# Designing a minibinder for ECF RNA polymerase sigma-E factor

Target, ECF RNA polymerase sigma-E factor: MHDKDNLDSERVLLQRIAEGDGNAFRQLFDQYRDFIYSFALRMTESDTISKDVVQEVFIKIWLQRETLSSLHNLPAYINRLTRNHVLNGIKRKAFETTLLKDLHAGEPDIKRNTPEETLLNKELENLMSRAINHLPKQQQKVYRMSRMDGLKHEEIARELQISRETVKKHMMAAILSMQHYIRIHGGPVSILAICFVGLSR

Starting binder: MPKIKMSEEEKEELEEAIEELQKELKKEIRRAKTYKDAIEFLLLWFDLSRLLEYVDDDDDEMAIYALAKYELVERRFRRLRRRSRR

Folding the sequences together gives this model.
């Protein structure tokens, strides 16, 4: 009973919006604003981004208003718009970064490091070597096959005669262990903070 | 409320975005003028490595979580890069 009444009420609201009724559009905005905001906030943890997502979703709804009355499931449509906006925002930023690099593409000389940069890079390489060597042997092997040899988890599983889930477990353990090692051994101030966080339960 | 799903094409696009940001991070690690900045960039690189493992999960919620967290890591990267160039 309530679902039928809500469908009829939503159909009338969407028809009014399709006809350009701004008050009907405001009613839709008030009805769905908090849902869109809460979803975006859960995903992005940013008030500013979440407000932008709400605005962009409703701009798209208004621009496509003439087709709204034919929607079968308005909540699903709104959820799909919200998700697509978050994903498209990530792709748009990645495209902009690539475009900026393309603008410099005719320029990039292969830059040689200064002596100071060479010493810093050697220290980082040594830190990375120690982090990898700290791993258990099977984790080292899986990590190198994935990151250095470029093998997919399924390929590693086949070569080592283990399950794909075991490969994934080894990769996650390796990544976490290396990250922890780098935090501890990468800087004096960070070492104290990492030790206290690691003792917390 | 509606179910949230992520298609295989969307997961591939997210993986590509994460990997592209990792390439940018590798460049900043090599260019870093202080050890502290290099370590901070490297830790972000490992954060992205974790998100790649979540995108490869069969659970769409983990992929959606990775999508949202990618945005946060990218914002931290931009802030750190700006600071490191001063």
């Amino acid at each position: 009973m309530h679902d039928k009444d809500n469908l009829d009420s939503e159909r009338v609201l969407l028809q009014r919006i399709a006809e350009g009724d701004g008050n009907a559009f405001r009613q839709l905005f008030d009805q769905y604003r908090d849902f869109i905001y809460s979803f975006a906030l859960r995903m992005t943890e940013s008030d500013t981004i979440s407000k932008d997502v709400v605005q962009e979703v409703f701009i798209k709804i208004w621009l496509q208003r003439e087709t709204l009355s034919s929607l079968h499931n308005l909540p699903a449509y709104i959820n799909r718009l919200t998700r697509n906006h978050v994903l498209n925002g990530i792709k748009r930023k990645a495209f902009e970064t690539t475009l900026l690099k393309d603008l410099h593409a005719g320029e990039p000389d292969i830059k040689r490091n200064t002596p100071e940069e060479t010493l810093l890079n050697k220290e980082l390489e040594n830190l990375m070597s120690r982090a990898i060597n700290h791993l258990p042997k099977q984790q080292q092997k899986v990590y190198r096959m994935s990151r250095m040899d470029g093998l997919k988890h399924e390929e590693i599983a086949r070569e080592l005669q283990i399950s794909r889930e075991t490969v994934k477990k080894h990769m996650m353990a390796a990544i976490l262990s290396m990250q922890h090692y780098i935090r501890i051994h990468g800087g004096p101030v960070s070492i104290l903070a990492i030790c206290f966080v690691g003792l917390s339960r | 409320m509606p179910k949230i799903k992520m298609s295989e094409e969307e997961k591939e696009e997210l993986e590509e975005a994460i990997e592209e940001l990792q390439k940018e991070l590798k460049k900043e690690i090599r260019r870093a003028k202080t050890y502290k900045d290099a370590i901070e960039f490297l830790l972000l690189w490992f954060d992205l490595s974790r998100l790649l493992e979540y995108v490869d999960d069969d659970d769409d919620e983990m992929a959606i979580y990775a999508l949202a967290k990618y945005e946060l890591v990218e914002r931290r990267f931009r802030r750190l890069r700006r600071r490191s160039r001063r």

The structures and binding effects described here, however plausible, are predictions and have not been measured.

## L43D + Y70I

With L43D + Y70I, the binder's predicted association with the target seems to deteriorate. In the starting design, Leu43 of binder helix 2 rests against target Ile182 and Arg183, and its backbone hydrogen-bonds to target Gln179. Binder Tyr70, in helix 3, has no lasting contact. The mutant cannot be placed reliably. A charge beside isoleucine could be costly, but the two swaps are not tested separately.

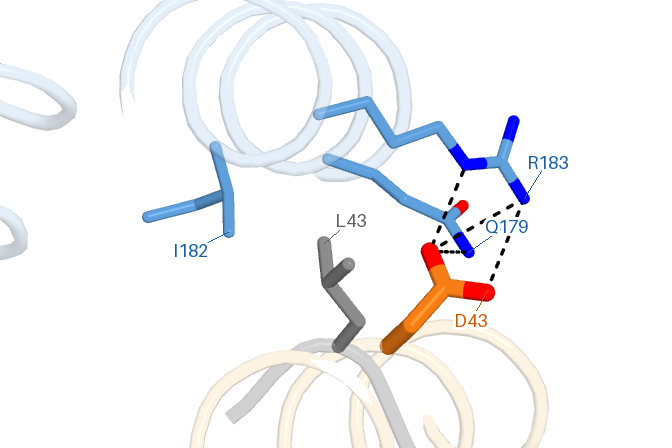
L43D near target Gln179, Ile182 and Arg183, with the old side chain gray, the new one orange and target residues blue. In every panel, a dashed line is a polar contact in that particular model; only those that persist from model to model count as bonds in the text.

## Y35A

Per the model, Y35A probably lowers affinity for the target. Binder Tyr35, in helix 2, covers target Leu120, Glu123, Leu124 and Gly186. With alanine, no dependable complex emerges, which suggests that this mostly nonpolar patch needs a broad side chain.

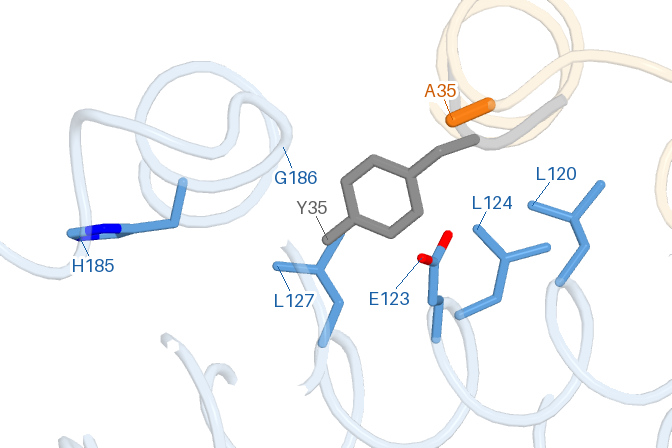
Y35A with target Leu120, Glu123, Leu124 and Gly186 among the nearby residues.

## A17T

The predicted interface after A17T is plausibly as stable as before. Neither side chain at this helix 1 position holds onto the target. The binder shifts, and its Leu43, Trp45 and Arg50 gain contacts with target Gln179, Leu99 and Met172 respectively, without evident benefit. The swap is not kept.

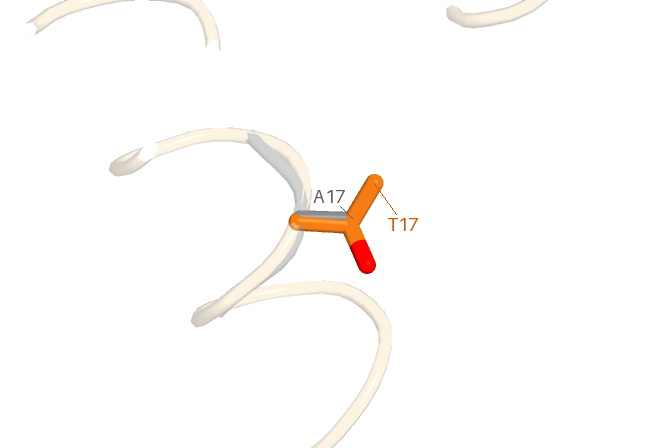
A17T, with the old binder laid onto the new pose and no target residue close enough to draw.

## K5E + E24S

Computed for K5E + E24S: weaker binding to the target. Binder Lys5, in the N-terminal loop, and Glu24, in helix 1, make no persistent target contacts, yet the mutant's placement becomes uncertain. The contacts do not explain this.

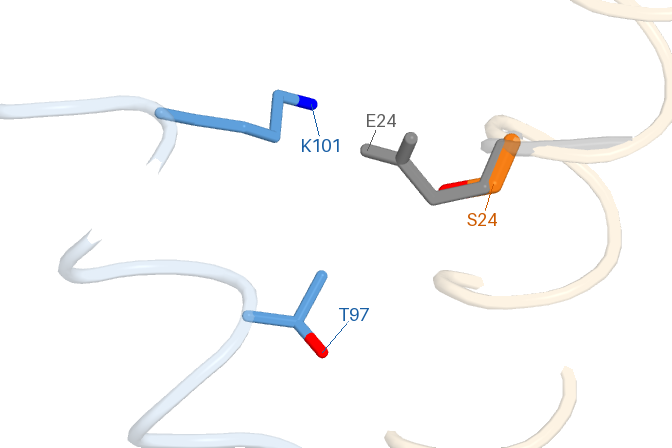
E24S laid onto the earlier pose, near target Thr97 and Lys101.

## K69D

Predicted binding after K69D: reduced, tentatively. Binder Lys69, in helix 3, has no stable partner on the target, so no lost contact accounts for the mutant's unreliable placement. Aspartate favors helices less than lysine and reverses the charge, either of which might matter.

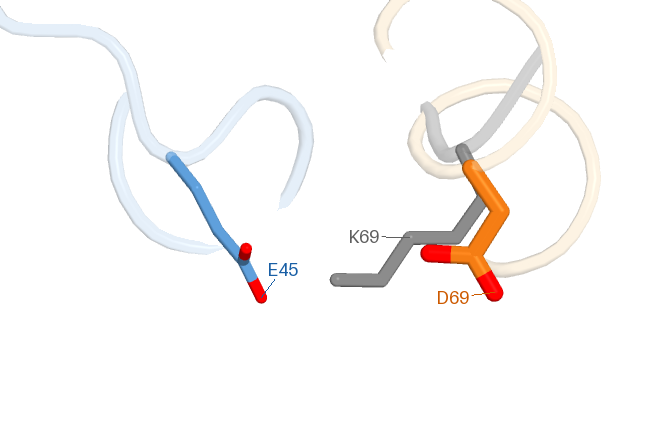
K69D laid onto the earlier pose, near target Glu45.

## I4G + A68V

With I4G + A68V, the modelled association seems to hold. Binder positions 4, in the N-terminal loop, and 68, in helix 3, lack consistent target contacts before and after, although the binder moves. Neither swap is kept.

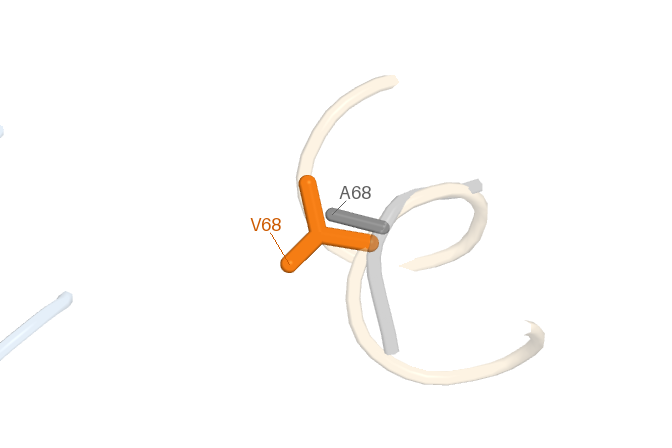
A68V, with the old binder laid onto the new pose and no target residue within drawing range.

## E10R

Per the model, E10R probably leaves affinity about where it was. Neither glutamate nor arginine engages the target from this helix 1 position. A shift brings binder Leu43 against target Gln179 and binder Arg50 against target Met172, as with A17T. The starting design remains the best design so far.

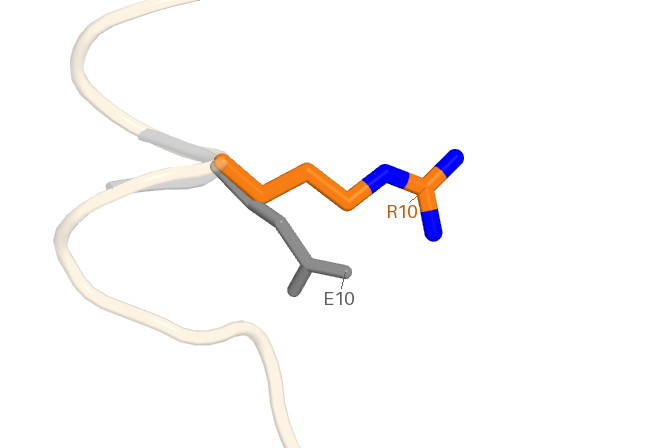
E10R, with the old binder laid onto the new pose and no target residue near enough to show.

## L42F + F46Q

The predicted interface after L42F + F46Q is plausibly less stable. Binder Leu42 and Phe46, a turn apart in helix 2, both lean on target Met128 and Ile182, and Phe46 also reaches target Met178 and Gln179. The mutant has no trustworthy position on the target. Crowding by the new ring or a polar amide on this greasy surface could be responsible.

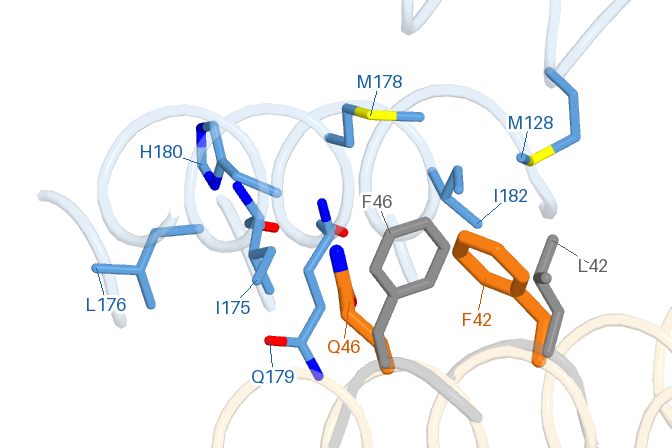
L42F + F46Q laid onto the earlier pose, near target residues including Met128, Met178, Gln179 and Ile182.

## E53V

Computed for E53V: much tighter binding to the target. Binder Glu53, in helix 2, hydrogen-bonds to target His153 while lying against target Met172 and Ile175. Valine gives up that bond and nestles against target Lys168 and Met172. The binder repositions, bringing its Met1 to target Arg80 and Leu81, and its Ile4 to target Asn84.

A likely reason for the gain is that a compact hydrophobe suits this spot better than a carboxylate, which is costly to strip of water. This mutant becomes the best design so far.

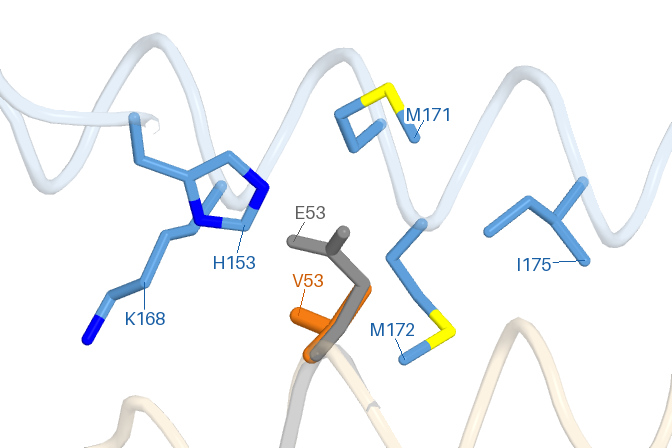
E53V, with the old binder laid onto the new pose, beside target His153, Lys168, Met171, Met172 and Ile175.

## A38V

Predicted binding after adding A38V: greatly reduced, tentatively. Binder Ala38, in helix 2, sits against target Leu124, and valine leaves the complex poorly defined. There may be no room here for a branched side chain.

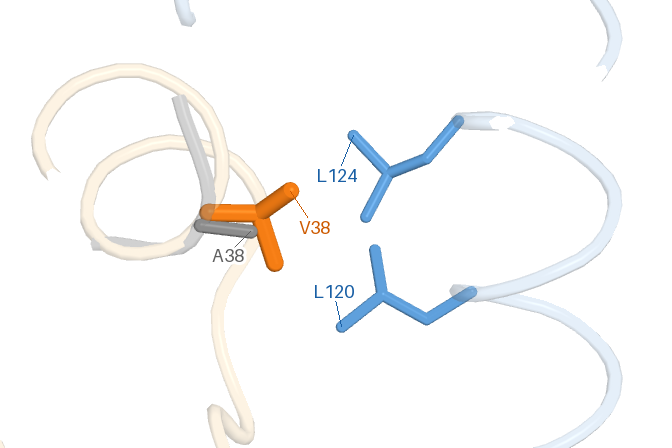
A38V laid onto the earlier pose, beside target Leu120 and Leu124.

## D58Y + Y70V

With D58Y + Y70V, the predicted association seems to deteriorate sharply. Binder Asp58, in the loop after helix 2, forms a salt bridge with target Arg164 despite the like charge of target Glu165 nearby. Tyrosine finds no steady partner there. Binder position 70 trades a glancing contact with target Leu99 for packing against target Ile90.

The binder shifts, losing its Met1 and Ile4 contacts while helix 1 picks up target Arg83, Leu87 and Thr97. The lost salt bridge may contribute, but neither swap is isolated.

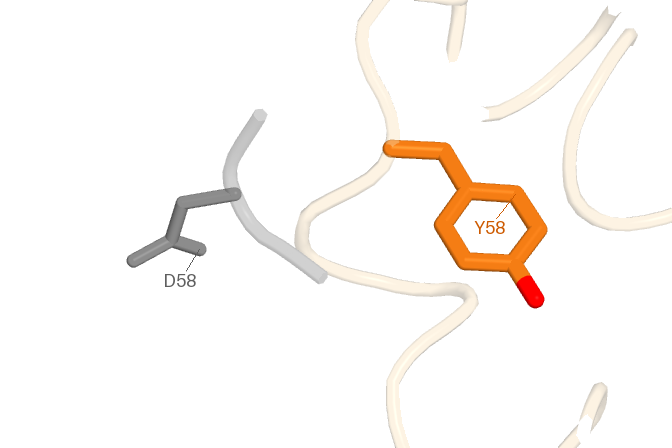
D58Y, with the old binder laid onto the new pose and no target residue close enough to draw.

## I39Q + D47T

Per the model, I39Q + D47T probably lowers affinity a great deal. In helix 2, binder Ile39 lies against target Ile182 and Gly186, and binder Asp47 hydrogen-bonds to target Gln179. The mutant cannot be positioned with confidence. Either a polar group on the hydrophobic patch or a disrupted hydrogen bond could explain the result.

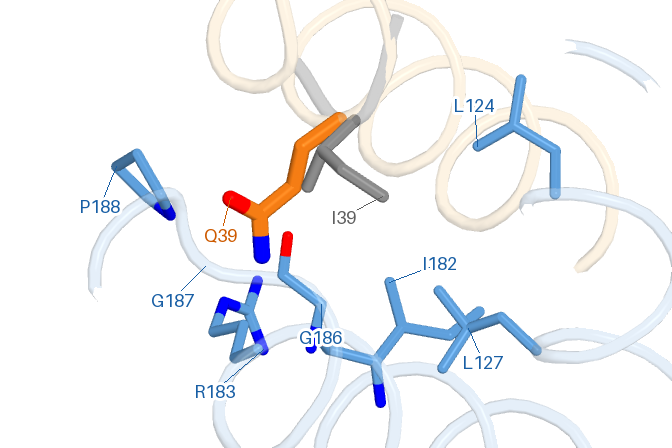
I39Q laid onto the earlier pose, among target residues including Leu124, Ile182 and Gly186.

## E24L + F46L

The predicted interface after E24L + F46L is plausibly more stable. In the best design so far, binder Glu24 touches target Leu103 and His104 and hydrogen-bonds to the latter, but sits near the like charge of target Glu107. Leucine keeps the packing while losing both bond and repulsion. Binder Leu46 contacts target Ile175 and Gln179, giving up the ring's reach to target Met128, Met178 and Ile182.

Elsewhere, binder Glu61 gains a salt bridge with target Arg80, and binder Glu74 loses one with target Lys101. Relief of repulsion or a better fit at position 46 may help, though credit cannot be divided. Both swaps join E53V in the best design so far.

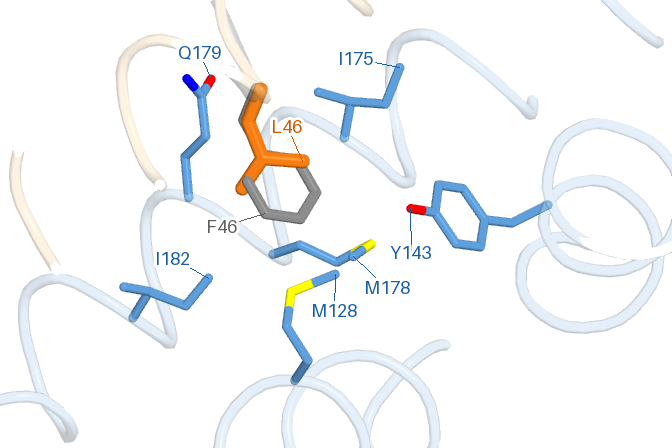
F46L among target Met128, Tyr143, Ile175, Met178, Gln179 and Ile182.

## P2R + E20N

Computed for P2R + E20N: essentially unaltered binding. Binder position 2, in the N-terminal loop, keeps its hydrogen bond to target Asn84, as expected for a bond made through the backbone. In helix 1, binder Glu20 lies against target Leu100, whereas asparagine only grazes target His104. Binder Glu71 gains a salt bridge with target Lys93, while binder Glu13 and Leu14 leave target Leu99. These changes may offset each other, and neither swap is kept.

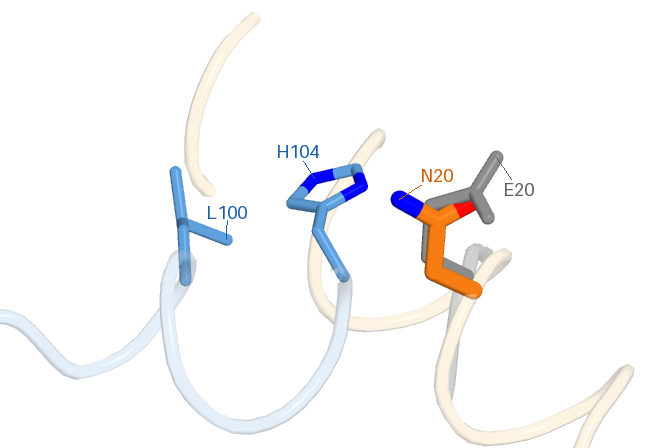
E20N near target Leu100 and His104.

## R50K

Predicted binding after R50K: unchanged, tentatively. In helix 2, lysine reproduces binder Arg50's packing against target Met172, Ile175 and Leu176, and its hydrogen bond to target Gln179. Binder Glu61 and Ile64 lose contact with target Arg80 and Lys91, at no evident cost. Arginine's guanidinium group thus appears dispensable, but the swap is not kept.

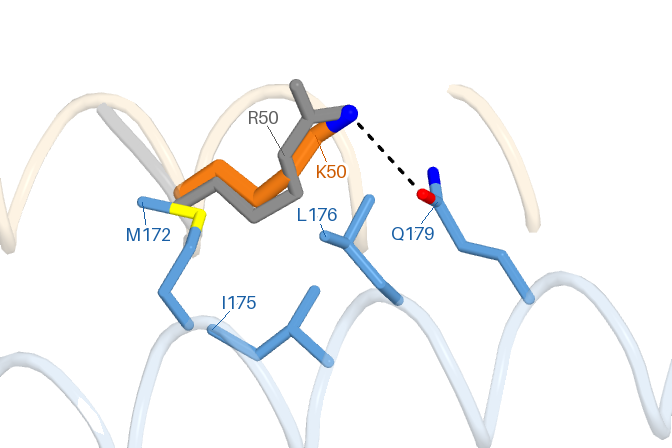
R50K beside target Met172, Ile175, Leu176 and Gln179.

## R50M + E74D

With R50M + E74D, the predicted association seems to improve. Binder Met50 retains the packing against target Met172, Ile175 and Leu176 without the hydrogen bond to target Gln179. In helix 3, binder Glu74 touches target Leu103, but the shorter aspartate has no steady contact. Binder Leu46 gains target Met178, while binder Glu13 and Leu24 lose target Leu99 and His104.

Arginine, lysine and methionine all offer a long nonpolar stretch, and methionine does so without a charge. That may suit this surface, although E74D could also contribute. Both swaps are kept.

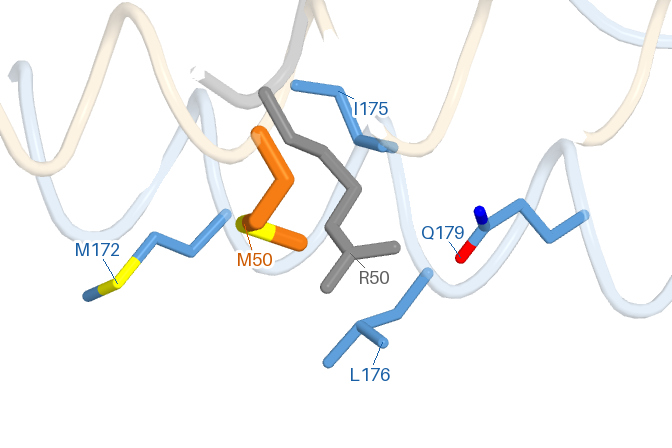
R50M beside target Met172, Ile175, Leu176 and Gln179.

## What this target wants from a binder

The best design overall carries E24L + F46L + R50M + E53V + E74D. It has a confidently modelled interface and is predicted to bind far better than the start.

Final binder: MPKIKMSEEEKEELEEAIEELQKLLKKEIRRAKTYKDAIEFLLLWLDLSMLLVYVDDDDDEMAIYALAKYELVDRRFRRLRRRSRR

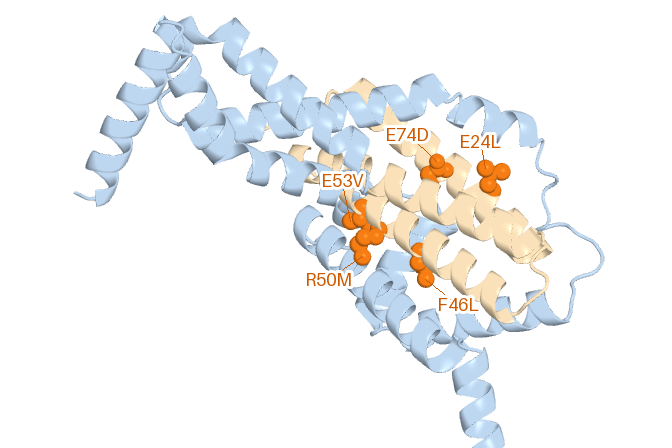
The final complex, with the target pale blue, the binder pale orange and side chains that differ from the start as orange spheres.

The predictions favor a largely hydrophobic face along binder helix 2. At one end, they favor a broad ring at 35 and a small side chain at 38, both against target Leu124. Nonpolar binder residues at 39, 42 and 43 gather around target Ile182. Further along, binder Leu46, Met50 and Val53 cover the target stretch from Lys168 to Gln179. Of these three, only valine's benefit is shown by a single swap.

Polar contacts border this face. Binder Asp47 hydrogen-bonds to target Gln179, and the acidic binder residues 56 to 58 pair with target Arg164 and Lys168. The flanking helices add packing, with binder Leu24 against target Leu103, and binder Ile64, Leu67 and Ala68 along target Leu87, Ile90 and Lys91.

The predictions argue against alanine at binder position 35, valine at 38, glutamate at 53 and aspartate at 69. Less certainly, since the evidence comes from paired swaps, they disfavor polar residues at 39, 43 and 46, and replacing Asp47 or Asp58.